The target is ATP synthase subunit delta from Bacillota.

Target sequence: MTQIARLYGGSMYDLAAEEKITDTVMEQMQTIRQLFGENPDYVRLLSEPSIPKVERTKLLETAFGQEAERYLVNFLKLLCERGILGEYAGCCEEFTRRYNVDHNIATAVVTSAVALTEEQMKALKDKLEKLSGKTVTLTQKTDPTVLAGLRVELEGKQLDGTVKSRLDGLSRKLNELIV

Starting minibinder sequence: MKKFEDMDGITKEDYEEIKYDLKEYIKYAYDIDYKDNEEIKKIFEKFDEGYNPFILMLKLLNILEKQ

Predicted structure:
Amino acid sequence: MTQIARLYGGSMYDLAAEEKITDTVMEQMQTIRQLFGENPDYVRLLSEPSIPKVERTKLLETAFGQEAERYLVNFLKLLCERGILGEYAGCCEEFTRRYNVDHNIATAVVTSAVALTEEQMKALKDKLEKLSGKTVTLTQKTDPTVLAGLRVELEGKQLDGTVKSRLDGLSRKLNELIV
Amino acid sequence: MKKFEDMDGITKEDYEEIKYDLKEYIKYAYDIDYKDNEEIKKIFEKFDEGYNPFILMLKLLNILEKQ
Repeated sequence: MTQIARLYGGSMYDLAAEEKITDTVMEQMQTIRQLFGENPDYVRLLSEPSIPKVERTKLLETAFGQEAERYLVNFLKLLCERGILGEYAGCCEEFTRRYNVDHNIATAVVTSAVALTEEQMKALKDKLEKLSGKTVTLTQKTDPTVLAGLRVELEGKQLDGTVKSRLDGLSRKLNELIV
Repeated sequence: MKKFEDMDGITKEDYEEIKYDLKEYIKYAYDIDYKDNEEIKKIFEKFDEGYNPFILMLKLLNILEKQ
């Protein structure tokens, strides 16, 4: 993550928190990020130096001005005017990181040979929430090379039975979920 | 709101340049002396206290849109 993304994304989060609009901005930032990914020609147009800044910011106003938070629209205009719209994805990542910290949210990924049922996913999520003391956003991956049990990552840290006393308890609980 | 001293990568020289450039921009683009508008004046009072310049820029843009 670049220093620009940390500064601008972190500042956007602090502003959103002060204005009590973090939930709305979180949702809208992700929607806009997806729209930018789906419309690369639009992003190229916004980044084109031969087009006057006024016209590029007008395109942003036309696209988002009726439905998005004003501070977020102006954030996009600021990035566009500074020629750093390419940092937007990183700004979203920093905003999300700050959001998760403040909302006590941990991210987890479970990898298994066979997709878990909804009941198994719920049970694993509940156990990870009790273990971490946080709300857990759990996603799953399937990897047929996983020979037995589950591989779980919590906030990027792998939780398997290879590390001492702490993993003994957790490893047993996770293996019970496979049965 | 954080002050710029508590933020990585912002020097005092950068901060003063941002403040000066914004005063000039408002004068040329909007024909406003910052002292003559109470909302804008309050923004620059927070600049004088060293508050986060990116937040202040976003607040300022929001005010200018109403002009």

All structures and binding outcomes described here are computed predictions, with no experimental affinity measurements behind them.

The first mutant, F54E, makes the modelled interaction much weaker. In the starting design, which is the initial template, F54 lies in the binder's third helix and rests against target Y8. With glutamate there, the model finds no reliable placement for the binder. Trading an aromatic ring for a charge probably removes a hydrophobic anchor, and the substitution is dropped.

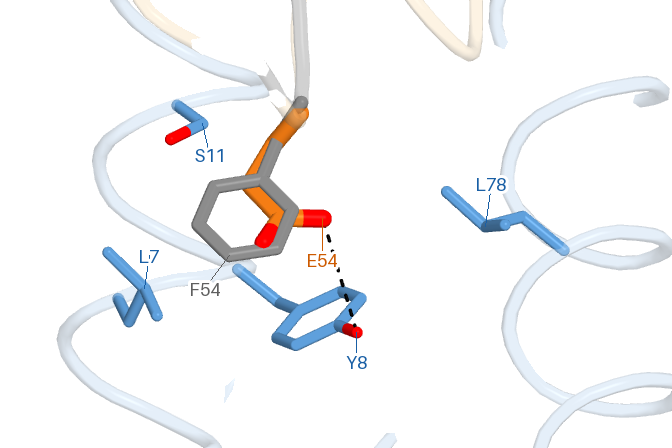
F54E beside target L7, Y8, S11 and L78, with the old side chain in gray, the new one in orange and target residues in blue. Dashes in these pictures mark polar contacts in a single prediction; the description keeps to bonds found in a majority of the models.

M7L+L61Q is more likely to bind, by the model. Binder position 7, in a loop, packs against target L7 as either methionine or leucine, and position 61, in helix 3, stays against target N74. Leucine may fit its nonpolar partner more snugly, and glutamine may better suit a polar neighbour, but the unchanged contacts do not show which matters. This mutant becomes the template.

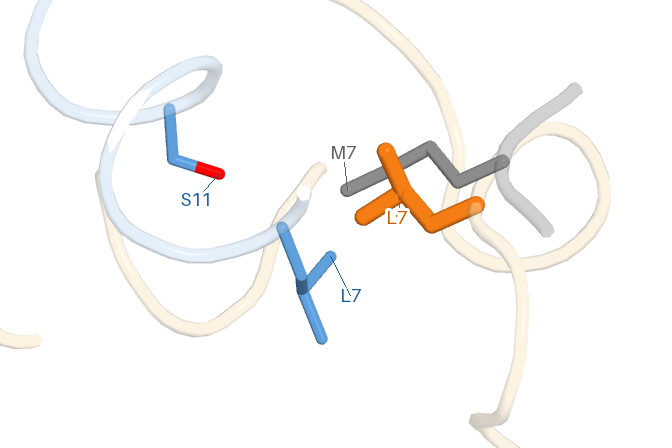
M7L with target L7 and S11.

I32L leaves the predicted interaction essentially unchanged. Neither side chain at this binder loop position makes a lasting contact with the target, so the conservative exchange has little to act on. The template keeps I32.

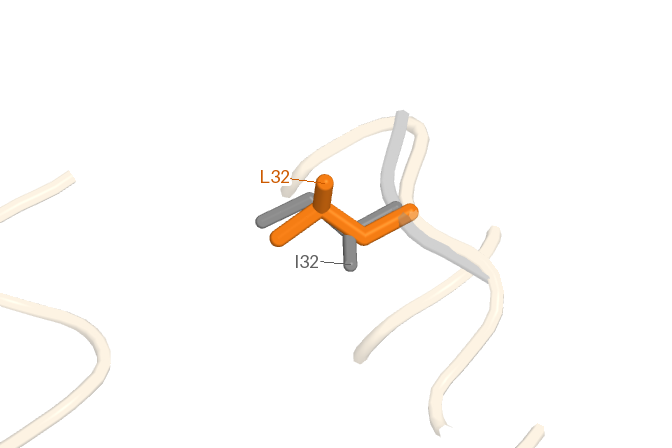
I32L, with no target residue near enough to be drawn.

With E65F, the modelled interaction gets weaker. Binder E65, in helix 3, forms a salt bridge with target R70 and a hydrogen bond with target N74. Phenylalanine can make neither and instead lies against target E61 and R70, while the backbone of binder L58 picks up a hydrogen bond to N74. These gains apparently do not repay the loss of the carboxylate, and E65 stays.

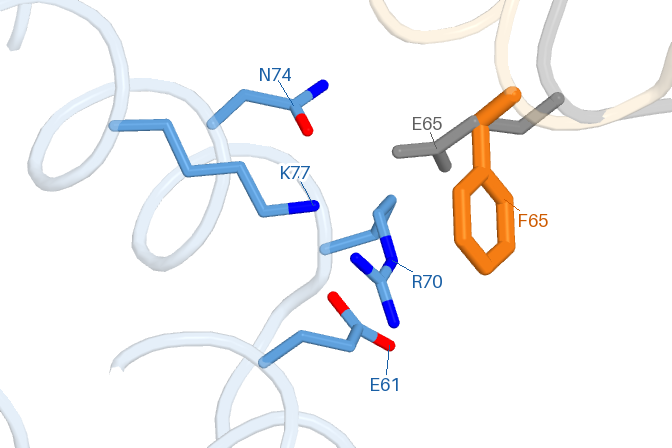
E65F among target E61, R70, N74 and K77.

K2E+G9Y is far less likely to bind, by the model. Both positions are in binder loop segments: K2 sits near the like-charged target R98, and G9 only grazes target Q3. Reversing the charge might seem helpful, yet the mutant has no dependable bound arrangement. A bulky tyrosine may not fit where glycine did, although the two effects cannot be separated. Neither substitution is kept.

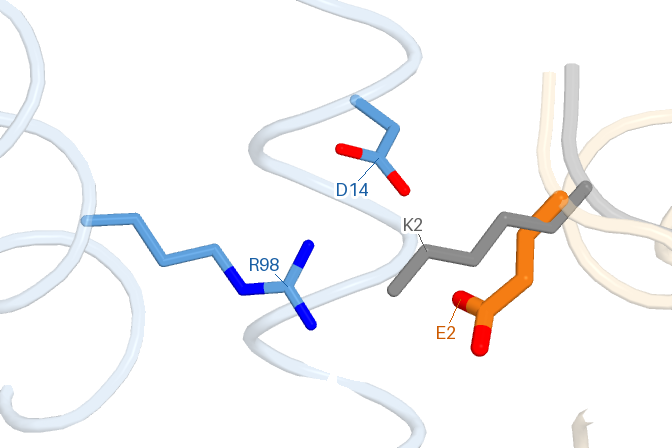
K2E with target D14 and R98.

N62Y strengthens the modelled interaction. In helix 3, binder N62 packs against target Y71 and hydrogen-bonds to target N74. Tyrosine gives up that bond, and binder K59 loses its contact with Y71, but the new ring lies against both Y71 and target R70. An aromatic face suits a neighbouring ring and the long arginine side chain, which plausibly explains the gain. Y62 joins the template.

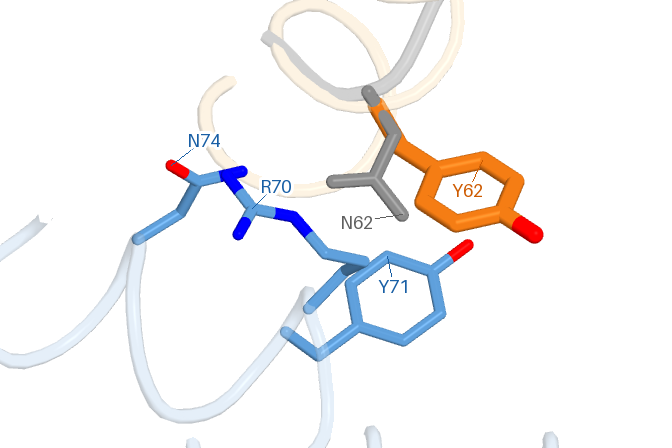
N62Y beside target R70, Y71 and N74.

For D8E+F54P, the predicted interaction is much weaker. Binder loop residue 8 touches target Q3 in both forms. Proline at 54 still meets target L7 and Y8, as phenylalanine does, and adds S11; binder L58 also gains target L78, while binder I55 loses target L15. Proline offers less surface than an aromatic ring and may alter the start of helix 3, making it the likelier cause, though this pair cannot prove that. The template is unchanged.

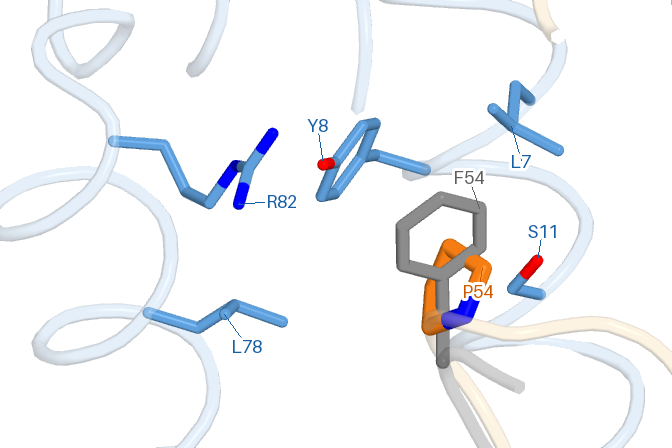
F54P with target L7, Y8, S11, L78 and R82.

Y62P+E65D also weakens the modelled interaction sharply. Binder Y62 had covered target R70 and Y71, and E65 had bonded to R70 and target N74; both replacements merely brush N74. A new salt bridge from binder K2 to target D14 and packing of binder L58 against target L78 do not compensate. Proline within a helix breaks backbone hydrogen bonding and could displace residue 65 too, so aspartate need not be at fault. The pair is discarded.

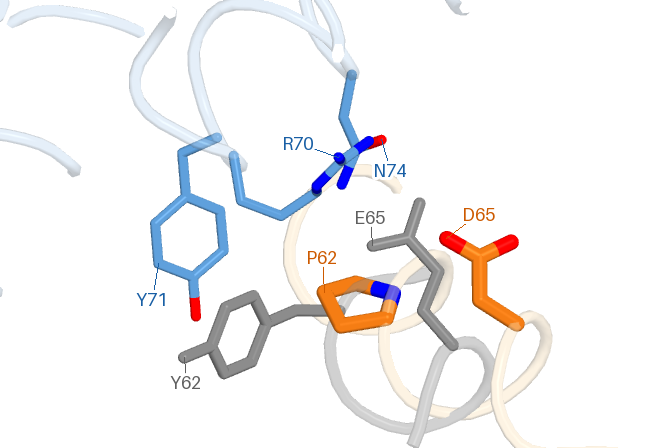
Y62P+E65D opposite target R70, Y71 and N74.

By the model, Y62D is much less likely to bind. Aspartate retains contact with target Y71 but not with target R70, despite its complementary charge. Binder E65 loses its hydrogen bond to target N74 and gains a salt bridge with target K77, while binder I55 and K59 pick up target D14 and Y71, respectively. Position 62 seems to benefit from a broad ring more than from a negative charge, and tyrosine remains.

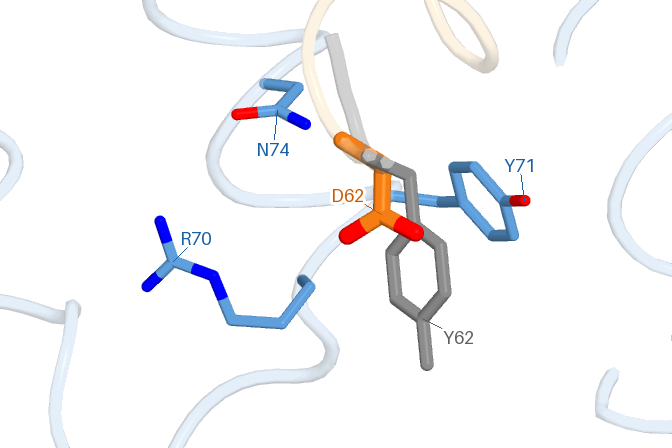
Y62D near target R70, Y71 and N74.

The modelled interaction gets far weaker with K2H+K59T. In the template, binder K59 extends from helix 3 across target L15 to form a salt bridge with target E18, and binder K2 lies near target R98. The mutant cannot be placed on the target with confidence. Short, uncharged threonine is a poor stand-in for lysine, but this is also another change at position 2 that accompanies a lost pose. Both lysines are retained.

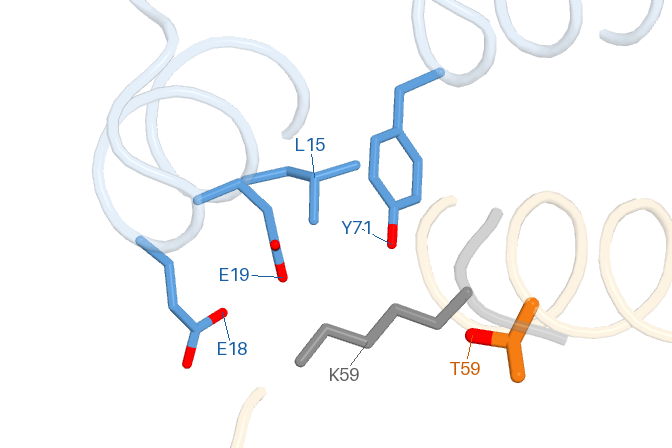
K59T with target L15, E18, E19 and Y71.

L58Y+Q61M is about as likely to bind as the template, by the model. Binder L58, in helix 3, packs against target L15, N74 and F75. Tyrosine leaves N74 but reaches target Y8, S11, M12, L15, F75 and L78, and hydrogen-bonds to the Y8 backbone. Methionine at 61 stays against N74, and binder D8 gains a salt bridge with target R6. The wider contact brings no net benefit, perhaps because losing glutamine offsets it, and the pair is not adopted.

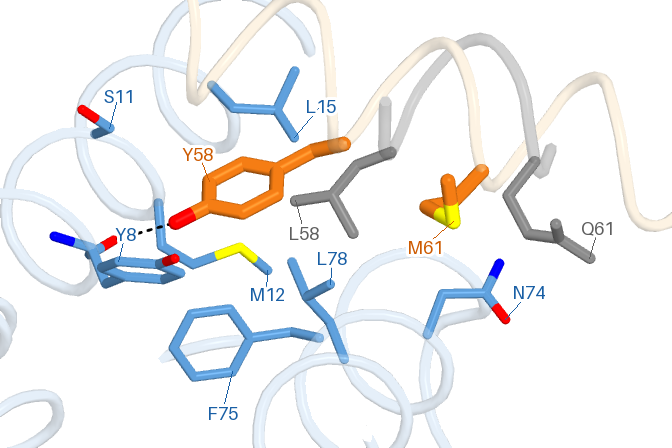
L58Y+Q61M amid target Y8, S11, M12, L15, N74, F75 and L78.

D8E+E65D gives a stronger modelled interaction. The longer binder E8 keeps its contact with target Q3 and forms a salt bridge with target R6. The shorter D65 preserves both the salt bridge to target R70 and the hydrogen bond to target N74, and binder I55 gains target D14. The added charge pair is a plausible source of the gain, though neither substitution is tested alone. Each appeared earlier beside a proline, which points to the prolines as the cause of those losses. Both enter the template.

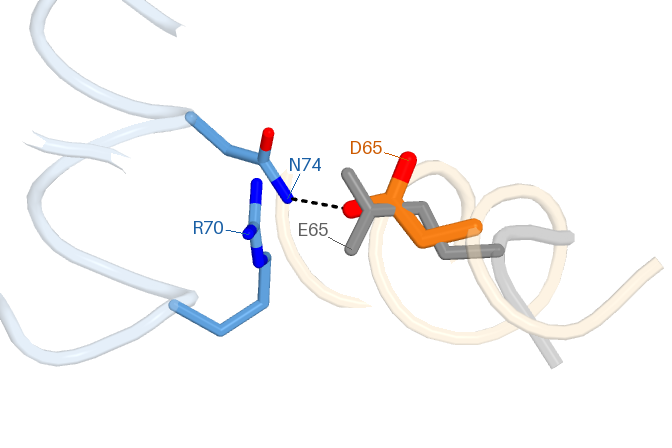
E65D with target R70 and N74.

E8S makes the binder far less likely to bind, by the model. Serine loses the salt bridge to target R6 and only skims target Q3 and L7. Binder L7 and I10 both lose their packing against target L7, which binder F4 now touches, and binder K2 is no longer close to target R98. The acidic side chain thus appears to hold this loop in position, and E8 is kept.

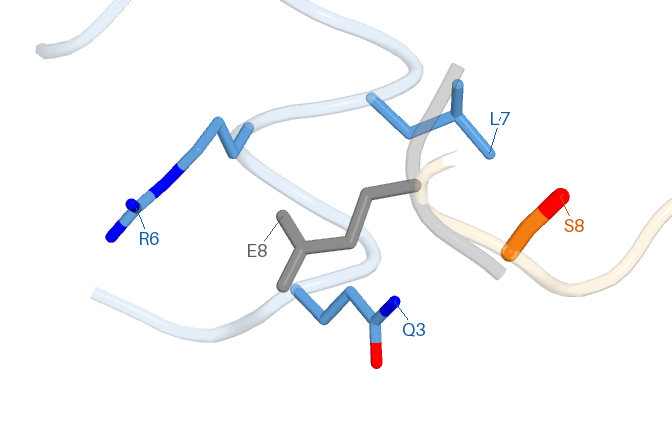
E8S beside target Q3, R6 and L7.

A large weakening of the modelled interaction follows I32L+N37I. Neither binder loop position has a stable target contact before or after, and the only interface change is that binder I10 leaves target L7. The contacts do not account for so large an effect. Since I32L alone was neutral on an earlier template, N37I may be disturbing the binder's fold. Neither is carried forward.

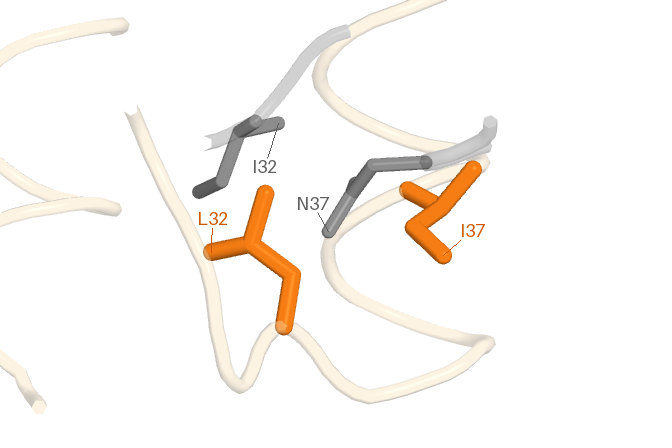
I32L+N37I, with the old binder overlaid on the new pose and no target residue close enough to show.

M57I+K59R makes no appreciable difference to predicted binding. In helix 3, binder M57 only brushes target L78 and R82, whereas isoleucine packs against L78. Arginine at 59 reproduces lysine's contact with target L15 and its salt bridges to target E18 and E19, suggesting that either long, basic side chain serves. The template stands.

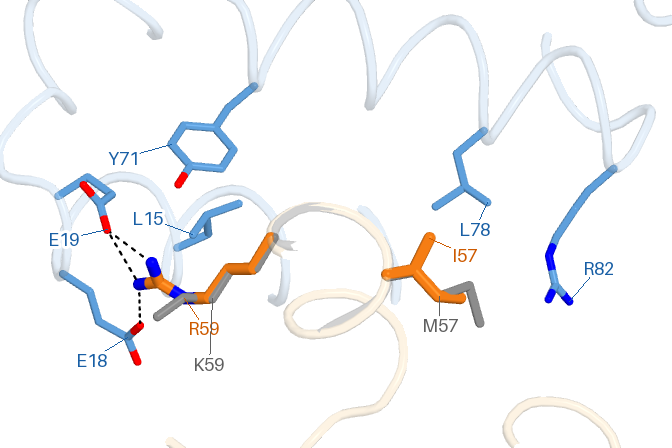
M57I+K59R with target L15, E18, E19, Y71, L78 and R82.

With K35E+M57I, the modelled interaction holds about level. Binder loop residue 35 has no persistent target contact with either charge. I57 again settles against target L78, again without evident benefit, and the pair is set aside.

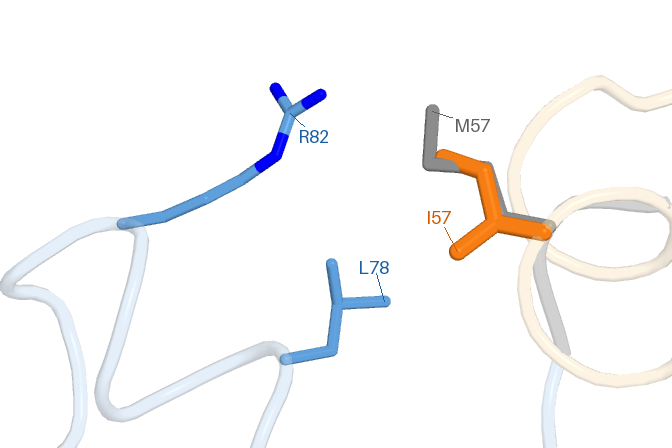
M57I next to target L78 and R82.

E17Q+K59R is neither clearly more nor less likely to bind, by the model. Binder residue 17, in helix 1, makes no lasting target contact in either form. R59 maintains the contacts with target L15, E18 and E19, and binder M57 now packs against target L78. With the charge pairing conserved, little changes, and the template is retained.

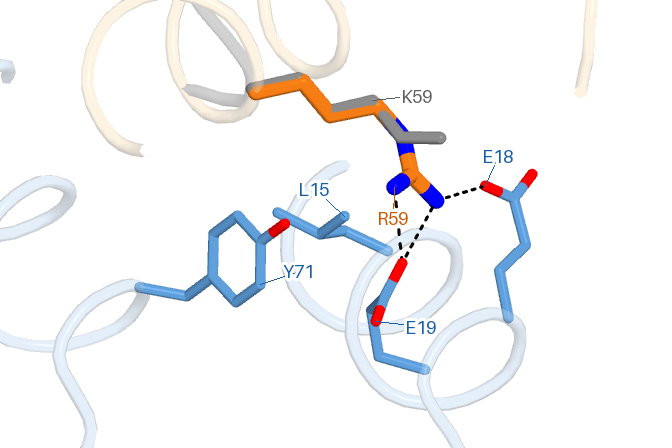
K59R facing target L15, E18, E19 and Y71.

L22A+K59R leaves the modelled interaction much as it was. Binder position 22, also in helix 1, does not engage the target as leucine or alanine. R59 keeps the L15 contact and both glutamate bridges, and additionally packs against target E19, to no clear advantage. These substitutions are not kept.

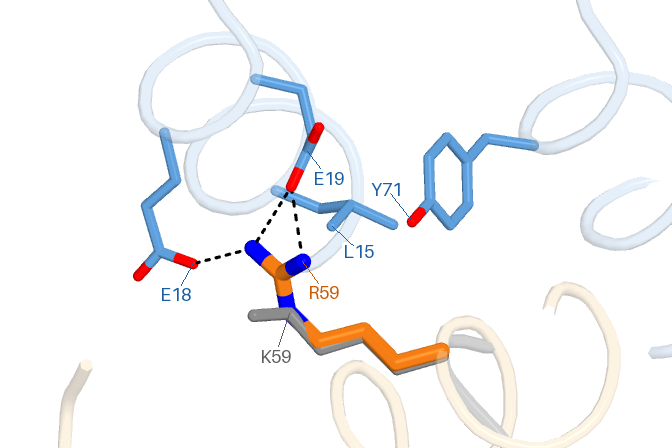
K59R alongside target L15, E18, E19 and Y71.

The best design overall carries M7L+D8E+L61Q+N62Y+E65D. Its interface is confidently predicted, and its modelled interaction is much stronger than that of the starting design.

Final sequence: MKKFEDLEGITKEDYEEIKYDLKEYIKYAYDIDYKDNEEIKKIFEKFDEGYNPFILMLKLQYILDKQ

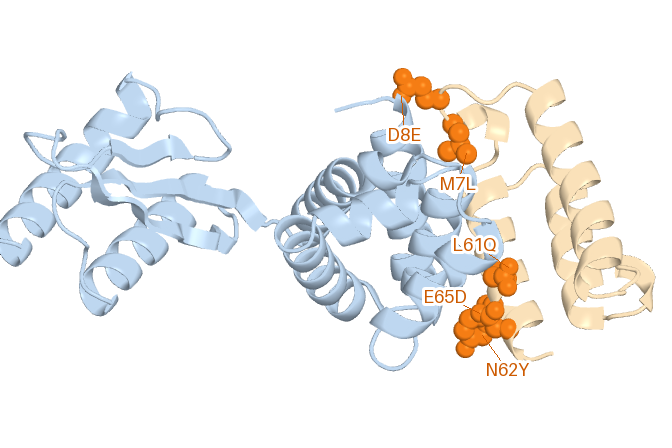
The final complex, with the target in pale blue, the binder in pale orange and side chains that differ from the start as orange spheres.

The predictions favor a binder helix that lays nonpolar side chains along the target's helices: an aromatic residue at 54 against target L7 and Y8, I55 over S11, D14 and L15, and leucine, or possibly tyrosine, at 58 against L15 and F75. Tyrosine at 62 is preferred over target R70 and Y71. Flanking these, binder N52 hydrogen-bonds to target S11 and Q61 rests against target N74, while binder L7 and I10 cover target L7.

Around this core, the model favors complementary charges: glutamate at binder position 8 for target R6, lysine or arginine at 59 for target E18 and E19, and an acidic residue at 65 for target R70 and N74. It disfavors proline in helix 3, glutamate at 54, aspartate at 62, and loss of the carboxylate at 8 or 65. Changes at binder positions 2, 9 and 37, and threonine at 59, call for caution, since they appear only in paired substitutions with much weaker predicted binding.